Student: How does this starting nanobody sit on its target, a CRM domain-containing protein from Actinomycetota?

Nanobody: EVQLVESGGGVVQPGGSLRLSCAASGFTISKSIMYWYRQAAGIERELIASIFVPGFTNYVDSVKGRFTISRDNSENTMYLQMNSLRAEDTGLYYCAKSEYRSGGRFGAGVPPYRVWGQGTLVTVSS

Target: MSLTGRQIRQLRKIGHHLDPVVIIGKANVGAGTVAQASESLEAHELIKCSVLDTSALTARAAADEVAKSCGAEIVQVIGRRFTLYRRSSRDDIEHIDIS

The two are predicted to dock like this:
């Protein structure tokens, strides 16, 4: 399900001060990177990723690849960082309210 | 009790095919991030395929196009279909699930656990 413009704006506000939890460097987007992103989304639902200058990927290209592989929504791409959202299947966390 | 039991390993010629199974008990496979790893002699286990909770999949480049991860939620079983097998695919194959600590977090150096099966041996030789 696609996020509405309102939902995206809300998620950008929540995510503004997040520190990156997934770092994409020389190896670009590998299977370990995708697994790490998916695990982080299950724990936090909203995560920030950083693309180092040693990567051959633009932030947009990296975001597209990770989001497609994880089934996540891209919330924002700014500079060499991007933010992803995916609702967690876990019942033991506090879900982000985007209603 | 969470258990994973791999089966389907064997000896096969280059170019051949095998289908590995990972029977899960003690949890619902469709609600977990599931993995296949392999381990050649003298090397650390290598992640080769993932299937995520929504059903999306990912592979390392060396197996992409030849291996397919899938799951049958009614049988609570994950599979790895391996085609066009090569000698370098020889190894011990493990299924794994991602496991989280209750109330836990990760990112800054506290990753989730892996729960492992015992492994099934695949030998590709002429």
């Amino acid at each position: 399900m696609s996020l509405t413009g309102r939902q995206i704006r809300q998620l950008r506000k929540i995510g503004h001060h997040l520190d990156p939890v997934v770092i994409i460097g020389k190896a670009n987007v590998g299977a370990g990177t995708v697994a790490q992103a998916s695990e982080s989304l299950e724990a936090h639902e909203l995560i920030k990723c950083s693309v180092l200058d040693t990567s051959a990927l633009t932030a947009r290209a990296a975001a597209d690849e990770v989001a497609k592989s994880c089934g996540a929504e891209i919330v924002q791409v700014i500079g060499r960082r991007f933010t992803l959202y995916r609702r967690s299947s876990r019942d033991d966390i506090e879900h982000i309210d985007i209603s | 009790e969470v258990q994973l039991v791999e089966s389907g390993g064997g000896v096969v010629q280059p170019g051949g095919s095998l289908r590995l199974s990972c029977a899960a008990s003690g949890f619902t496979i469709s609600k977990s991030i599931m993995y296949w790893y392999r381990q050649a002699a003298g090397i650390e286990r290598e992640l080769i395929a993932s299937i995520f909770v929504p059903g999306f999949t990912n592979y390392v480049d060396s197996v992409k196009g030849r291996f397919t991860i899938s799951r049958d939620n009614s049988e609570n079983t994950m599979y790895l279909q391996m085609n066009s097998l090569r000698a370098e695919d020889t190894g011990l194959y493990y299924c794994a699930k991602s496991e989280y600590r209750s109330g836990g977090r990760f990112g800054a150096g506290v990753p989730p656990y892996r729960v492992w099966g015992q492994g099934t041996l695949v030998t590709v030789s002429s």

Tutor: Every structure and binding outcome here is computed from modelled complexes rather than measured. Numbering runs sequentially along each chain, without an antibody scheme.

The nanobody sits across the target helix bearing Ala31, Val34, Ala35, Ser38 and Glu39. Binder Tyr35 in CDR1 and Ser98 in CDR3 hydrogen-bond to Glu39, while Arg114 forms a salt bridge with it. In CDR2, Phe52 spans that helix and target Ser69 and Cys70. Framework Leu47 rests on target Ala31.

Student: Taking that as the current lead, how does the first step, p.Asn58Glu, p.Phe106Arg, p.Pro112Trp and p.Arg114Tyr, alter the interaction?

Tutor: The predicted interaction is diminished. In the lead, binder Asn58 touches target Val34, Phe106 meets Ala43 and His44, and Pro112 and Arg114 engage Glu39. The variant cannot be placed reliably, so no single substitution takes the blame, and none is kept.

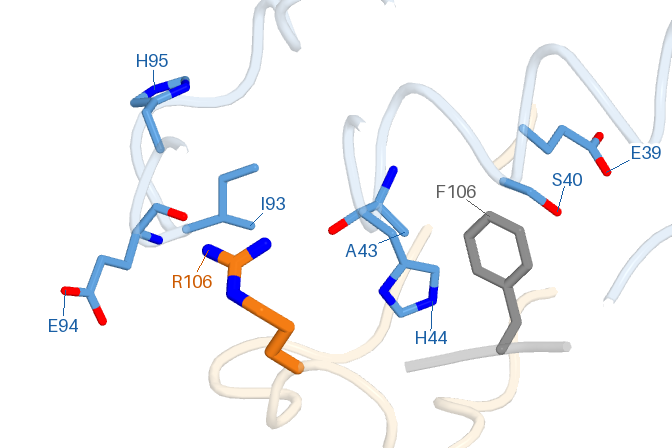
The p.Phe106Arg substitution is laid onto the earlier pose near target Ala43 and His44, with the old side chain gray, the new one orange and target residues blue. These views use one predicted model apiece and draw its polar contacts as dashes; the text follows the consensus of the predictions, so the two can differ.

Student: Does p.Ile33Arg sacrifice binding strength?

Tutor: Yes, predicted strength drops, and the lead stands. Binder Ile33 lies against target Ser38 and Glu39, whereas arginine yields no dependable binding arrangement. Its long side chain may fit poorly so close to the helix, despite the acid nearby.

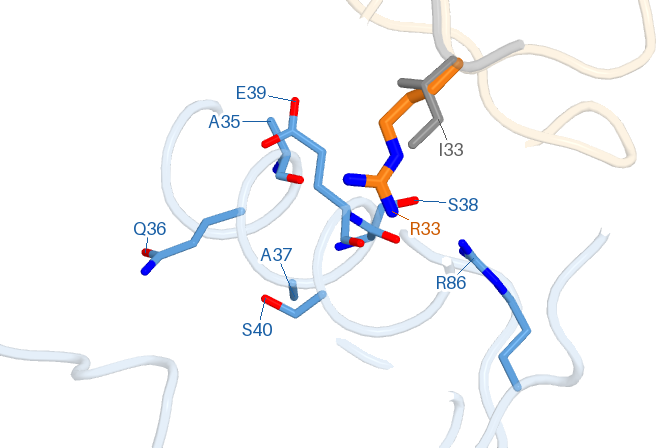
The p.Ile33Arg variant is overlaid on the earlier pose beside target Ser38 and Glu39.

Student: True or false: p.Arg101Glu strengthens binding.

Tutor: True, modelled binding improves, and this becomes the current lead. Binder Arg101 in CDR3 only grazes target Arg90, and glutamate makes no consistent contact, so direct contacts don't explain the gain. Relief of repulsion between two positive charges is plausible.

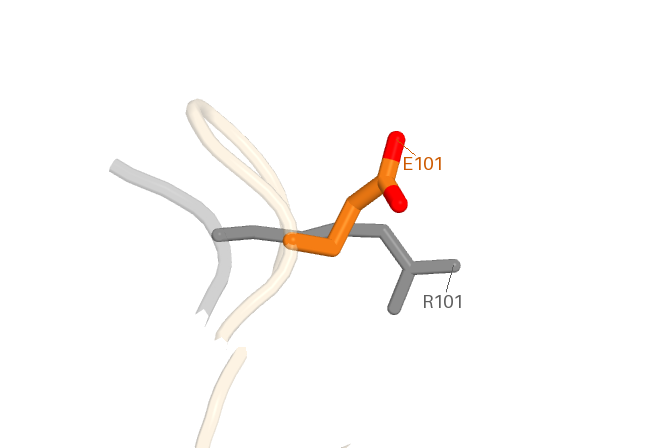
The p.Arg101Glu substitution is shown with no target residue close enough to draw.

Student: Is p.Phe56Asn better, worse or the same as the current lead?

Tutor: Better, by prediction, and it is carried forward. Binder Phe56 lies over target Ser69, Cys70 and Gly71, where a helix ends. Asparagine still touches the first two and adds a hydrogen bond to the backbone of target Lys68. Helix ends often expose carbonyls, which may make a small amide the better partner.

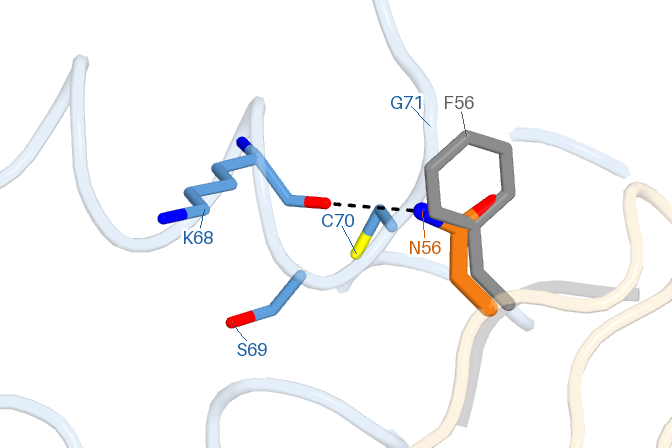
The p.Phe56Asn substitution faces target Lys68 through Gly71.

Student: True or false: p.Ser98Pro would boost affinity.

Tutor: True, predicted affinity rises, and proline joins the lead. It gives up serine's hydrogen bond to target Glu39 but still rests against that residue, while binder Phe52 picks up contact with target Cys70. Proline may supply a better nonpolar fit or steady the base of CDR3.

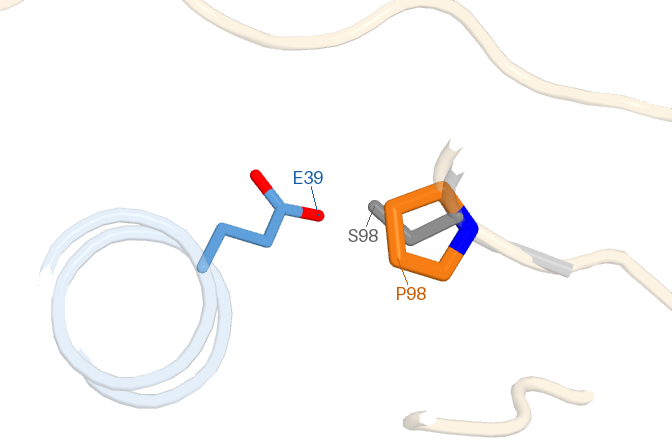
The p.Ser98Pro substitution sits beside target Glu39.

Student: How does p.Tyr35Phe alter the interaction?

Tutor: The computed interaction is greatly diminished, so tyrosine stays. The binder's new ring still touches target Ala35 and lies against Glu39, but cannot hydrogen-bond to the carboxylate. Since only a hydroxyl is removed, that bond appears to be a major anchor.

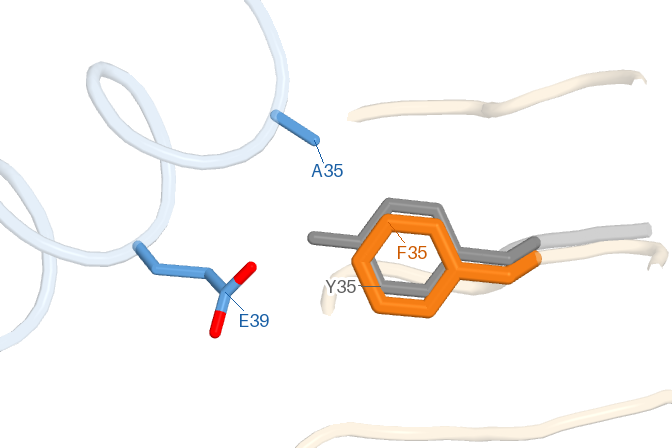
The p.Tyr35Phe substitution is drawn with target Ala35 and Glu39.

Student: Does combining p.Tyr35Arg, p.Asn56Thr, p.Tyr100Phe and p.Glu101Gly sacrifice strength?

Tutor: Yes, predicted strength falls sharply, and the set is dropped. In the lead, binder Tyr35 bonds to target Glu39, Asn56 to the Lys68 backbone and Tyr100 to the Glu39 backbone, while Glu101 has no regular partner. The variant has no trustworthy placement. Losing Tyr35 could be enough, but this step doesn't isolate it.

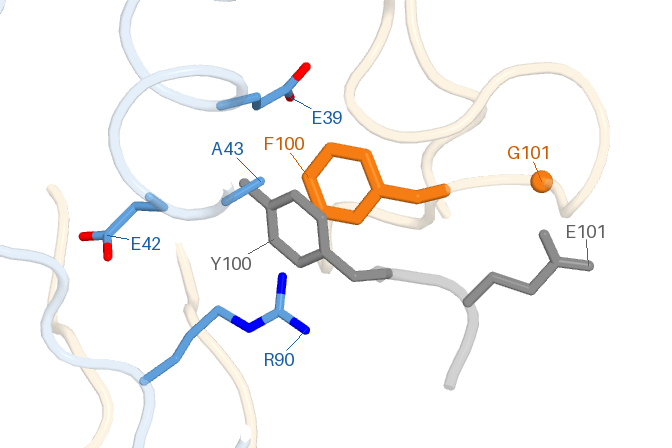
The p.Tyr100Phe and p.Glu101Gly substitutions appear with target Glu39, Ala43 and Arg90.

Student: True or false: p.Pro54Arg strengthens binding.

Tutor: False; modelled binding gets much weaker, so proline remains. Binder Pro54 leans on target Arg86, in a strand, and the variant finds no convincing orientation. Arginine may bring like charges together, and CDR2 may also miss proline's rigidity.

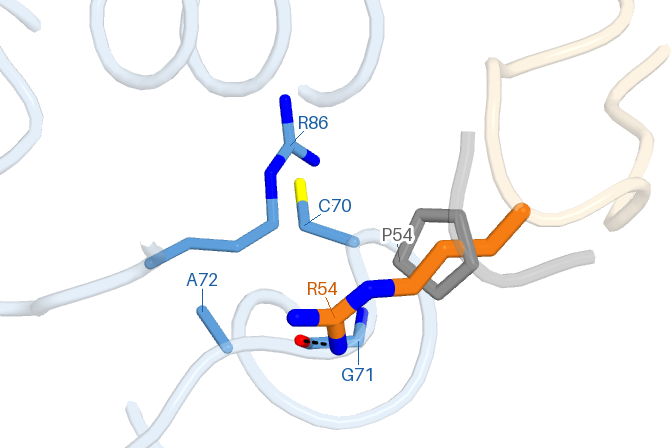
The p.Pro54Arg substitution is shown near target Gly71 and Arg86.

Student: Is p.Phe106Tyr better, worse or the same?

Tutor: About the same in the prediction, so the lead is unchanged. The binder trades packing against target Ala43 for a hydrogen bond from its own backbone to target His44. That bond doesn't use the added hydroxyl, which seems to offer little.

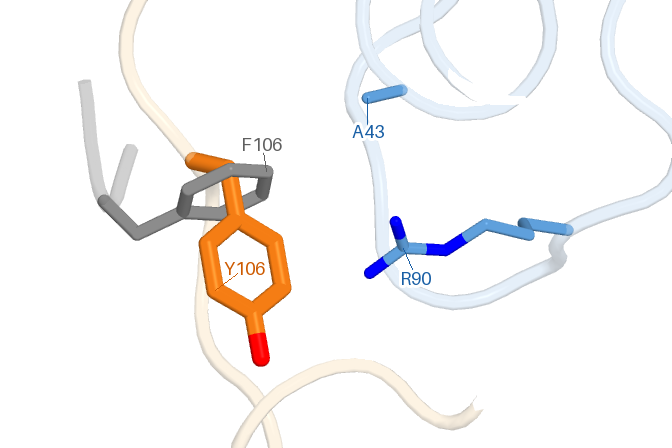
The p.Phe106Tyr substitution appears with target Ala43 and Arg90.

Student: True or false: p.Tyr35Leu would raise affinity.

Tutor: False; expected affinity goes down steeply, and leucine is not kept. No reliable complex emerges. Leucine is shorter than tyrosine and wholly nonpolar, so it presumably cannot reproduce the combination of touching target Ala35 and bonding to Glu39.

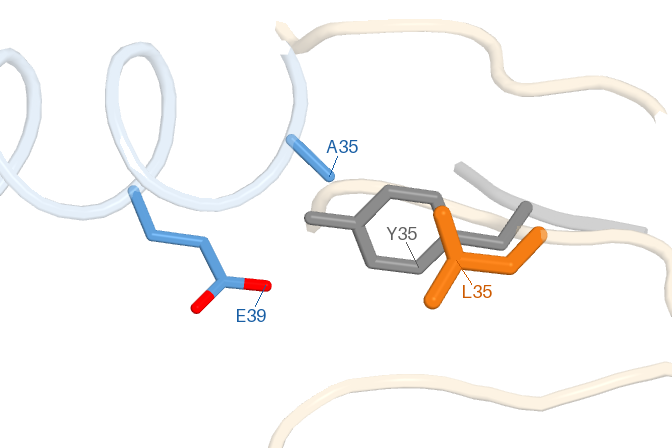
The p.Tyr35Leu substitution is shown beside target Ala35 and Glu39.

Student: What does p.Phe52Tyr do to the interaction?

Tutor: The modelled interaction is diminished, so phenylalanine stays. Tyrosine retains target Val34, Ala35, Ser38 and Cys70 and bonds to the Ala35 backbone, but loses Ser69. Binder Lys31 gains a salt bridge to target Asp91, while binder Asn58 leaves target Val34. Accommodating the hydroxyl may cost more in fit than the new bonds return.

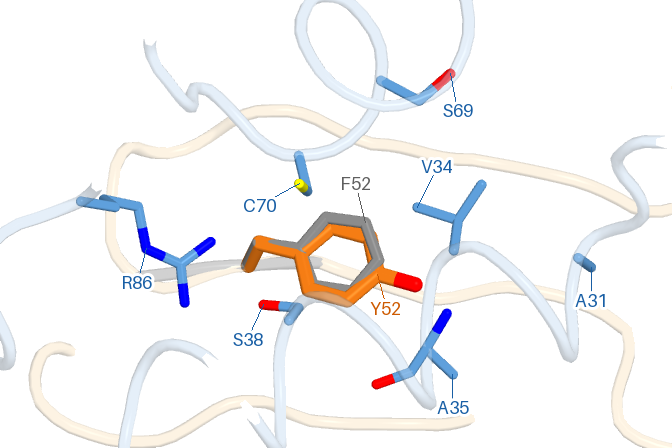
The p.Phe52Tyr substitution lies among target Val34, Ala35, Ser38, Ser69 and Cys70.

Student: Does p.Tyr35Ile sacrifice binding strength?

Tutor: Yes, a great deal of predicted strength, and the lead holds. The variant's position on the target is uncertain. A short, branched side chain probably replaces neither the ring against target Ala35 nor the hydroxyl reaching Glu39.

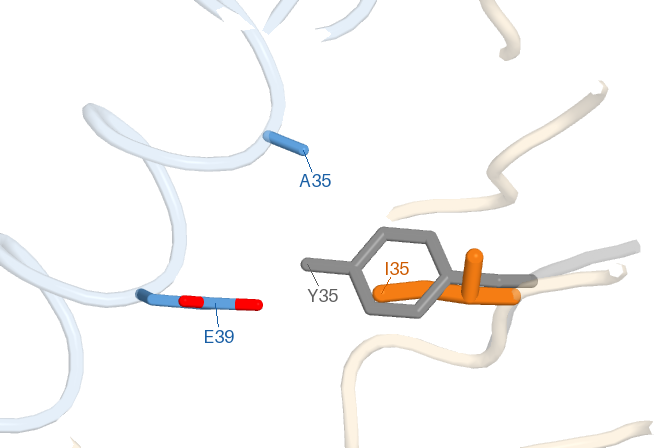
The p.Tyr35Ile substitution appears with target Ala35 and Glu39.

Student: True or false: p.Lys31Arg, p.Asn56Tyr, p.Phe106Asp and p.Pro112Lys together strengthen binding.

Tutor: False; computed binding gets weaker, and none is retained. Binder Arg31 bonds to target Ser89, as lysine does, and adds a salt bridge to Asp91. Binder Val53 and Pro111 gain contact with target Ser89 and Glu39, respectively. However, Tyr56 covers target Cys70 and Gly71 without the Lys68 bond, Asp106 loses target Ala43, and Lys112 loses target Glu39. The losses seem to dominate, though their shares are unknown.

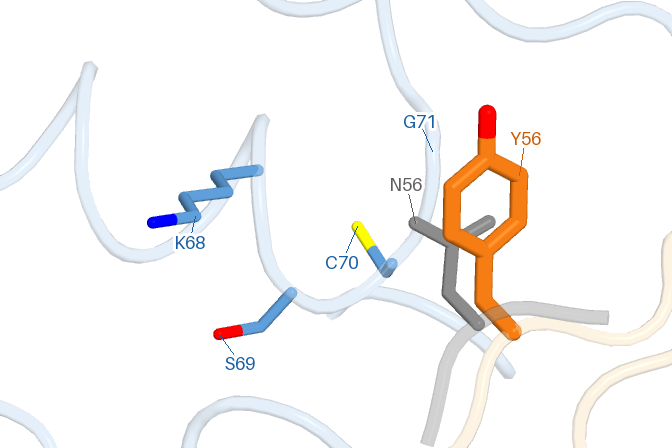
The p.Asn56Tyr substitution faces target Lys68 through Gly71.

Student: Is p.Asn56Leu better, worse or the same as the current lead?

Tutor: Far worse, as modelled, so asparagine stays. Leucine only brushes target Lys68 through Gly71, the hydrogen bond to the backbone is gone, and binder Pro54 loses target Arg86. The two side chains are similar in size, which suggests that the amide matters.

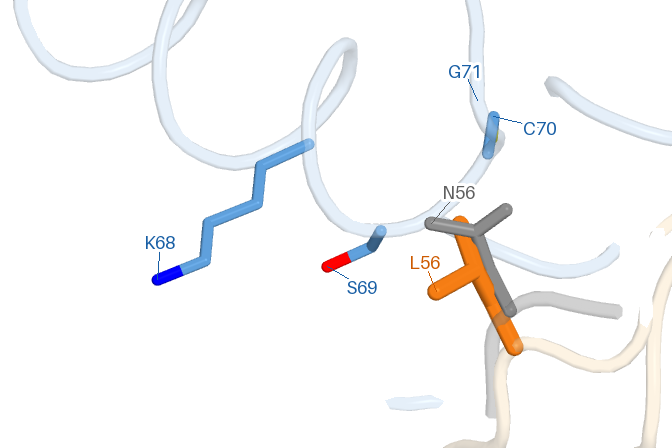
The p.Asn56Leu substitution is drawn with target Lys68, Ser69, Cys70 and Gly71.

Student: True or false: p.Phe52Asn would boost affinity.

Tutor: False; predicted affinity falls heavily, and the lead stands. Asparagine bonds to target Ser38 and the Cys70 backbone, but the ring's broad packing disappears. Binder Ile33 shifts from target Ser38 to Ala35, and binder Lys31 and Asn56 lose their bonds to target Ser89 and Lys68. The ring apparently helps seat the surrounding loops.

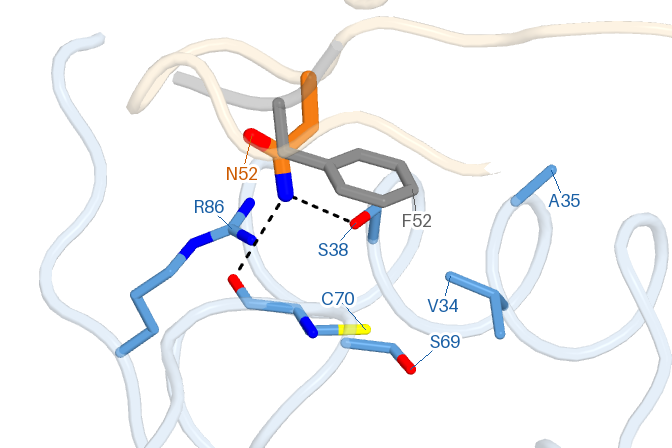
The p.Phe52Asn substitution sits near target Val34, Ser38 and Cys70.

Student: How do p.Val53Gln, p.Asn56Trp, p.Tyr100Asp and p.Ala108Phe alter the interaction?

Tutor: They greatly diminish the predicted interaction and are discarded. In the lead, binder Val53 and Ala108 hardly reach the target, whereas Asn56 and Tyr100 both pack and hydrogen-bond. Replacing the latter pair may hurt most, particularly with aspartate near target Glu39, but without a credible complex the cause stays open.

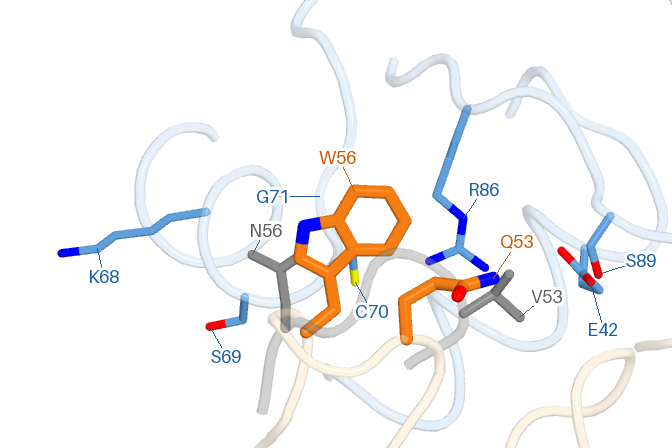
The p.Asn56Trp and p.Val53Gln substitutions appear with target Glu42, Lys68, Cys70 and Ser89.

Student: Do p.Pro54Arg, p.Pro98Leu, p.Phe106Tyr and p.Ala108Ser together sacrifice strength?

Tutor: Yes, modelled strength drops severely, leaving the lead as it is. There, binder Pro54, Pro98 and Phe106 touch target Arg86, Glu39 and Ala43, respectively, and Ala108 skims Val21. The variant's contacts cannot be assigned. Arg54 is the likeliest culprit, given its effect alone.

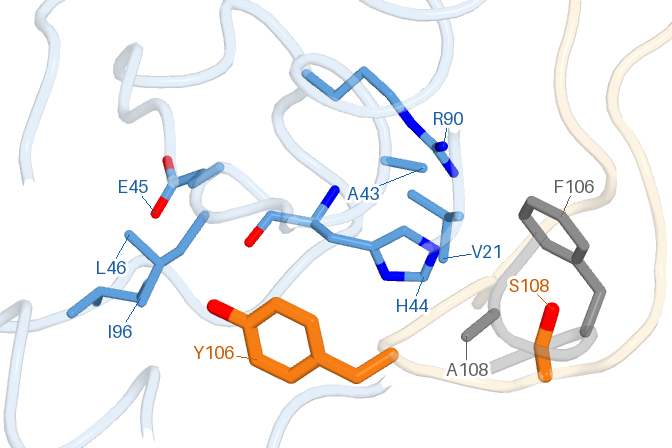
The p.Phe106Tyr and p.Ala108Ser substitutions are laid onto the earlier pose near target Val21, Ala43 and His44.

Student: True or false: p.Ile33Asn, p.Phe106Arg, p.Ala108Ser and p.Arg114Leu together strengthen binding.

Tutor: True, predicted binding improves, and all four enter the current lead. Binder Asn33 exchanges packing against target Ser38, Glu39 and Glu42 for hydrogen bonds to the Ser38 side chain and backbone. Arg106 rests on target Ile96 in place of Ala43, and Ser108 stays peripheral, near target Val21 and His44. Leu114 gives up the salt bridge to target Glu39, and binder Lys31 gains packing against target Ser89. The Asn33 bonds are a plausible contributor, but no variant separates the four.

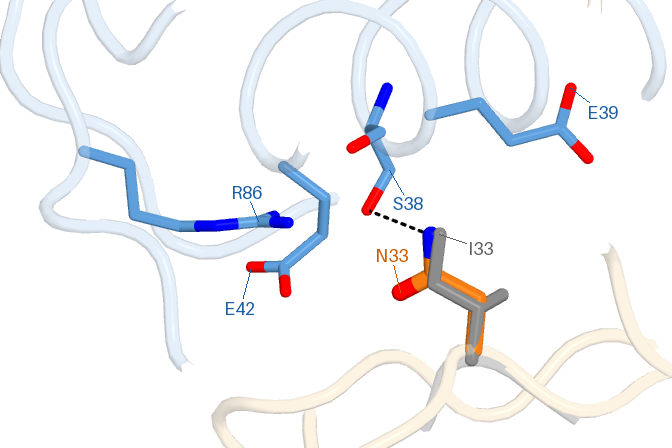
The p.Ile33Asn substitution is shown with target Ser38, Glu39 and Glu42.

Student: Is p.Pro98Ile better, worse or the same?

Tutor: About the same, as computed, so proline is retained. Either residue lies against target Glu39. Binder Asn33 and Tyr100 gain hydrogen bonds to that glutamate while Pro112 loses touch with it. The tie suggests that nonpolar bulk here may matter more than proline's rigidity.

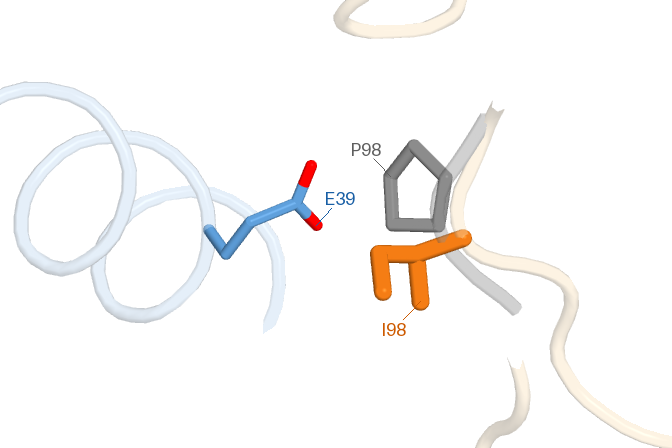
The p.Pro98Ile substitution sits beside target Glu39.

Student: Which design ranks best overall?

Tutor: The one carrying p.Ile33Asn, p.Phe56Asn, p.Ser98Pro, p.Arg101Glu, p.Phe106Arg, p.Ala108Ser and p.Arg114Leu. It is predicted to bind far better than the start, with a confidently modelled interface.

Its sequence: EVQLVESGGGVVQPGGSLRLSCAASGFTISKSNMYWYRQAAGIERELIASIFVPGNTNYVDSVKGRFTISRDNSENTMYLQMNSLRAEDTGLYYCAKPEYESGGRRGSGVPPYLVWGQGTLVTVSS

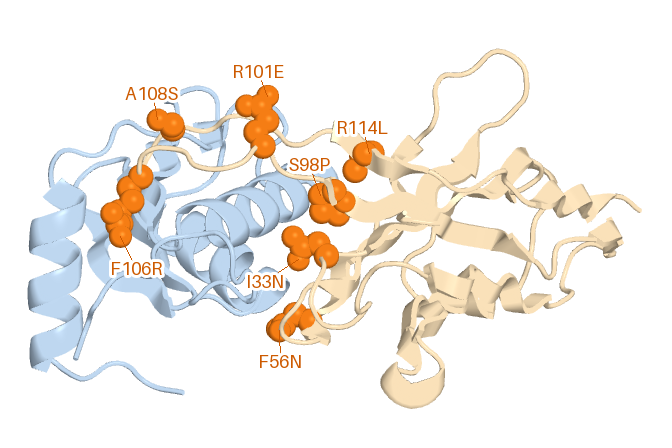
The whole final complex shows the target in pale blue and the binder in pale orange, with side chains that differ from the start as orange spheres.

Student: What does this target want from a binder?

Tutor: The predictions favor three anchors on the binder. Tyr35 offers its hydroxyl to target Glu39, Phe52 lays a plain aromatic ring across the helices bearing target Val34 and Cys70, and Asn56 presents a small amide to the backbone of target Lys68.

Around them, they favor Pro54 against target Arg86, proline or isoleucine at binder position 98, and glutamate over arginine at 101. Asn33 bonding to target Ser38 is supported only in combination with Arg106, Ser108 and Leu114. Binder position 106 looks fairly tolerant, and the Arg114 salt bridge is dispensable in that combination.

They disfavor arginine at binder position 33 or 54, nonpolar replacements for Tyr35, leucine at 56, and tyrosine or asparagine at 52. An added hydrogen bond seems worthwhile only where the surrounding fit survives.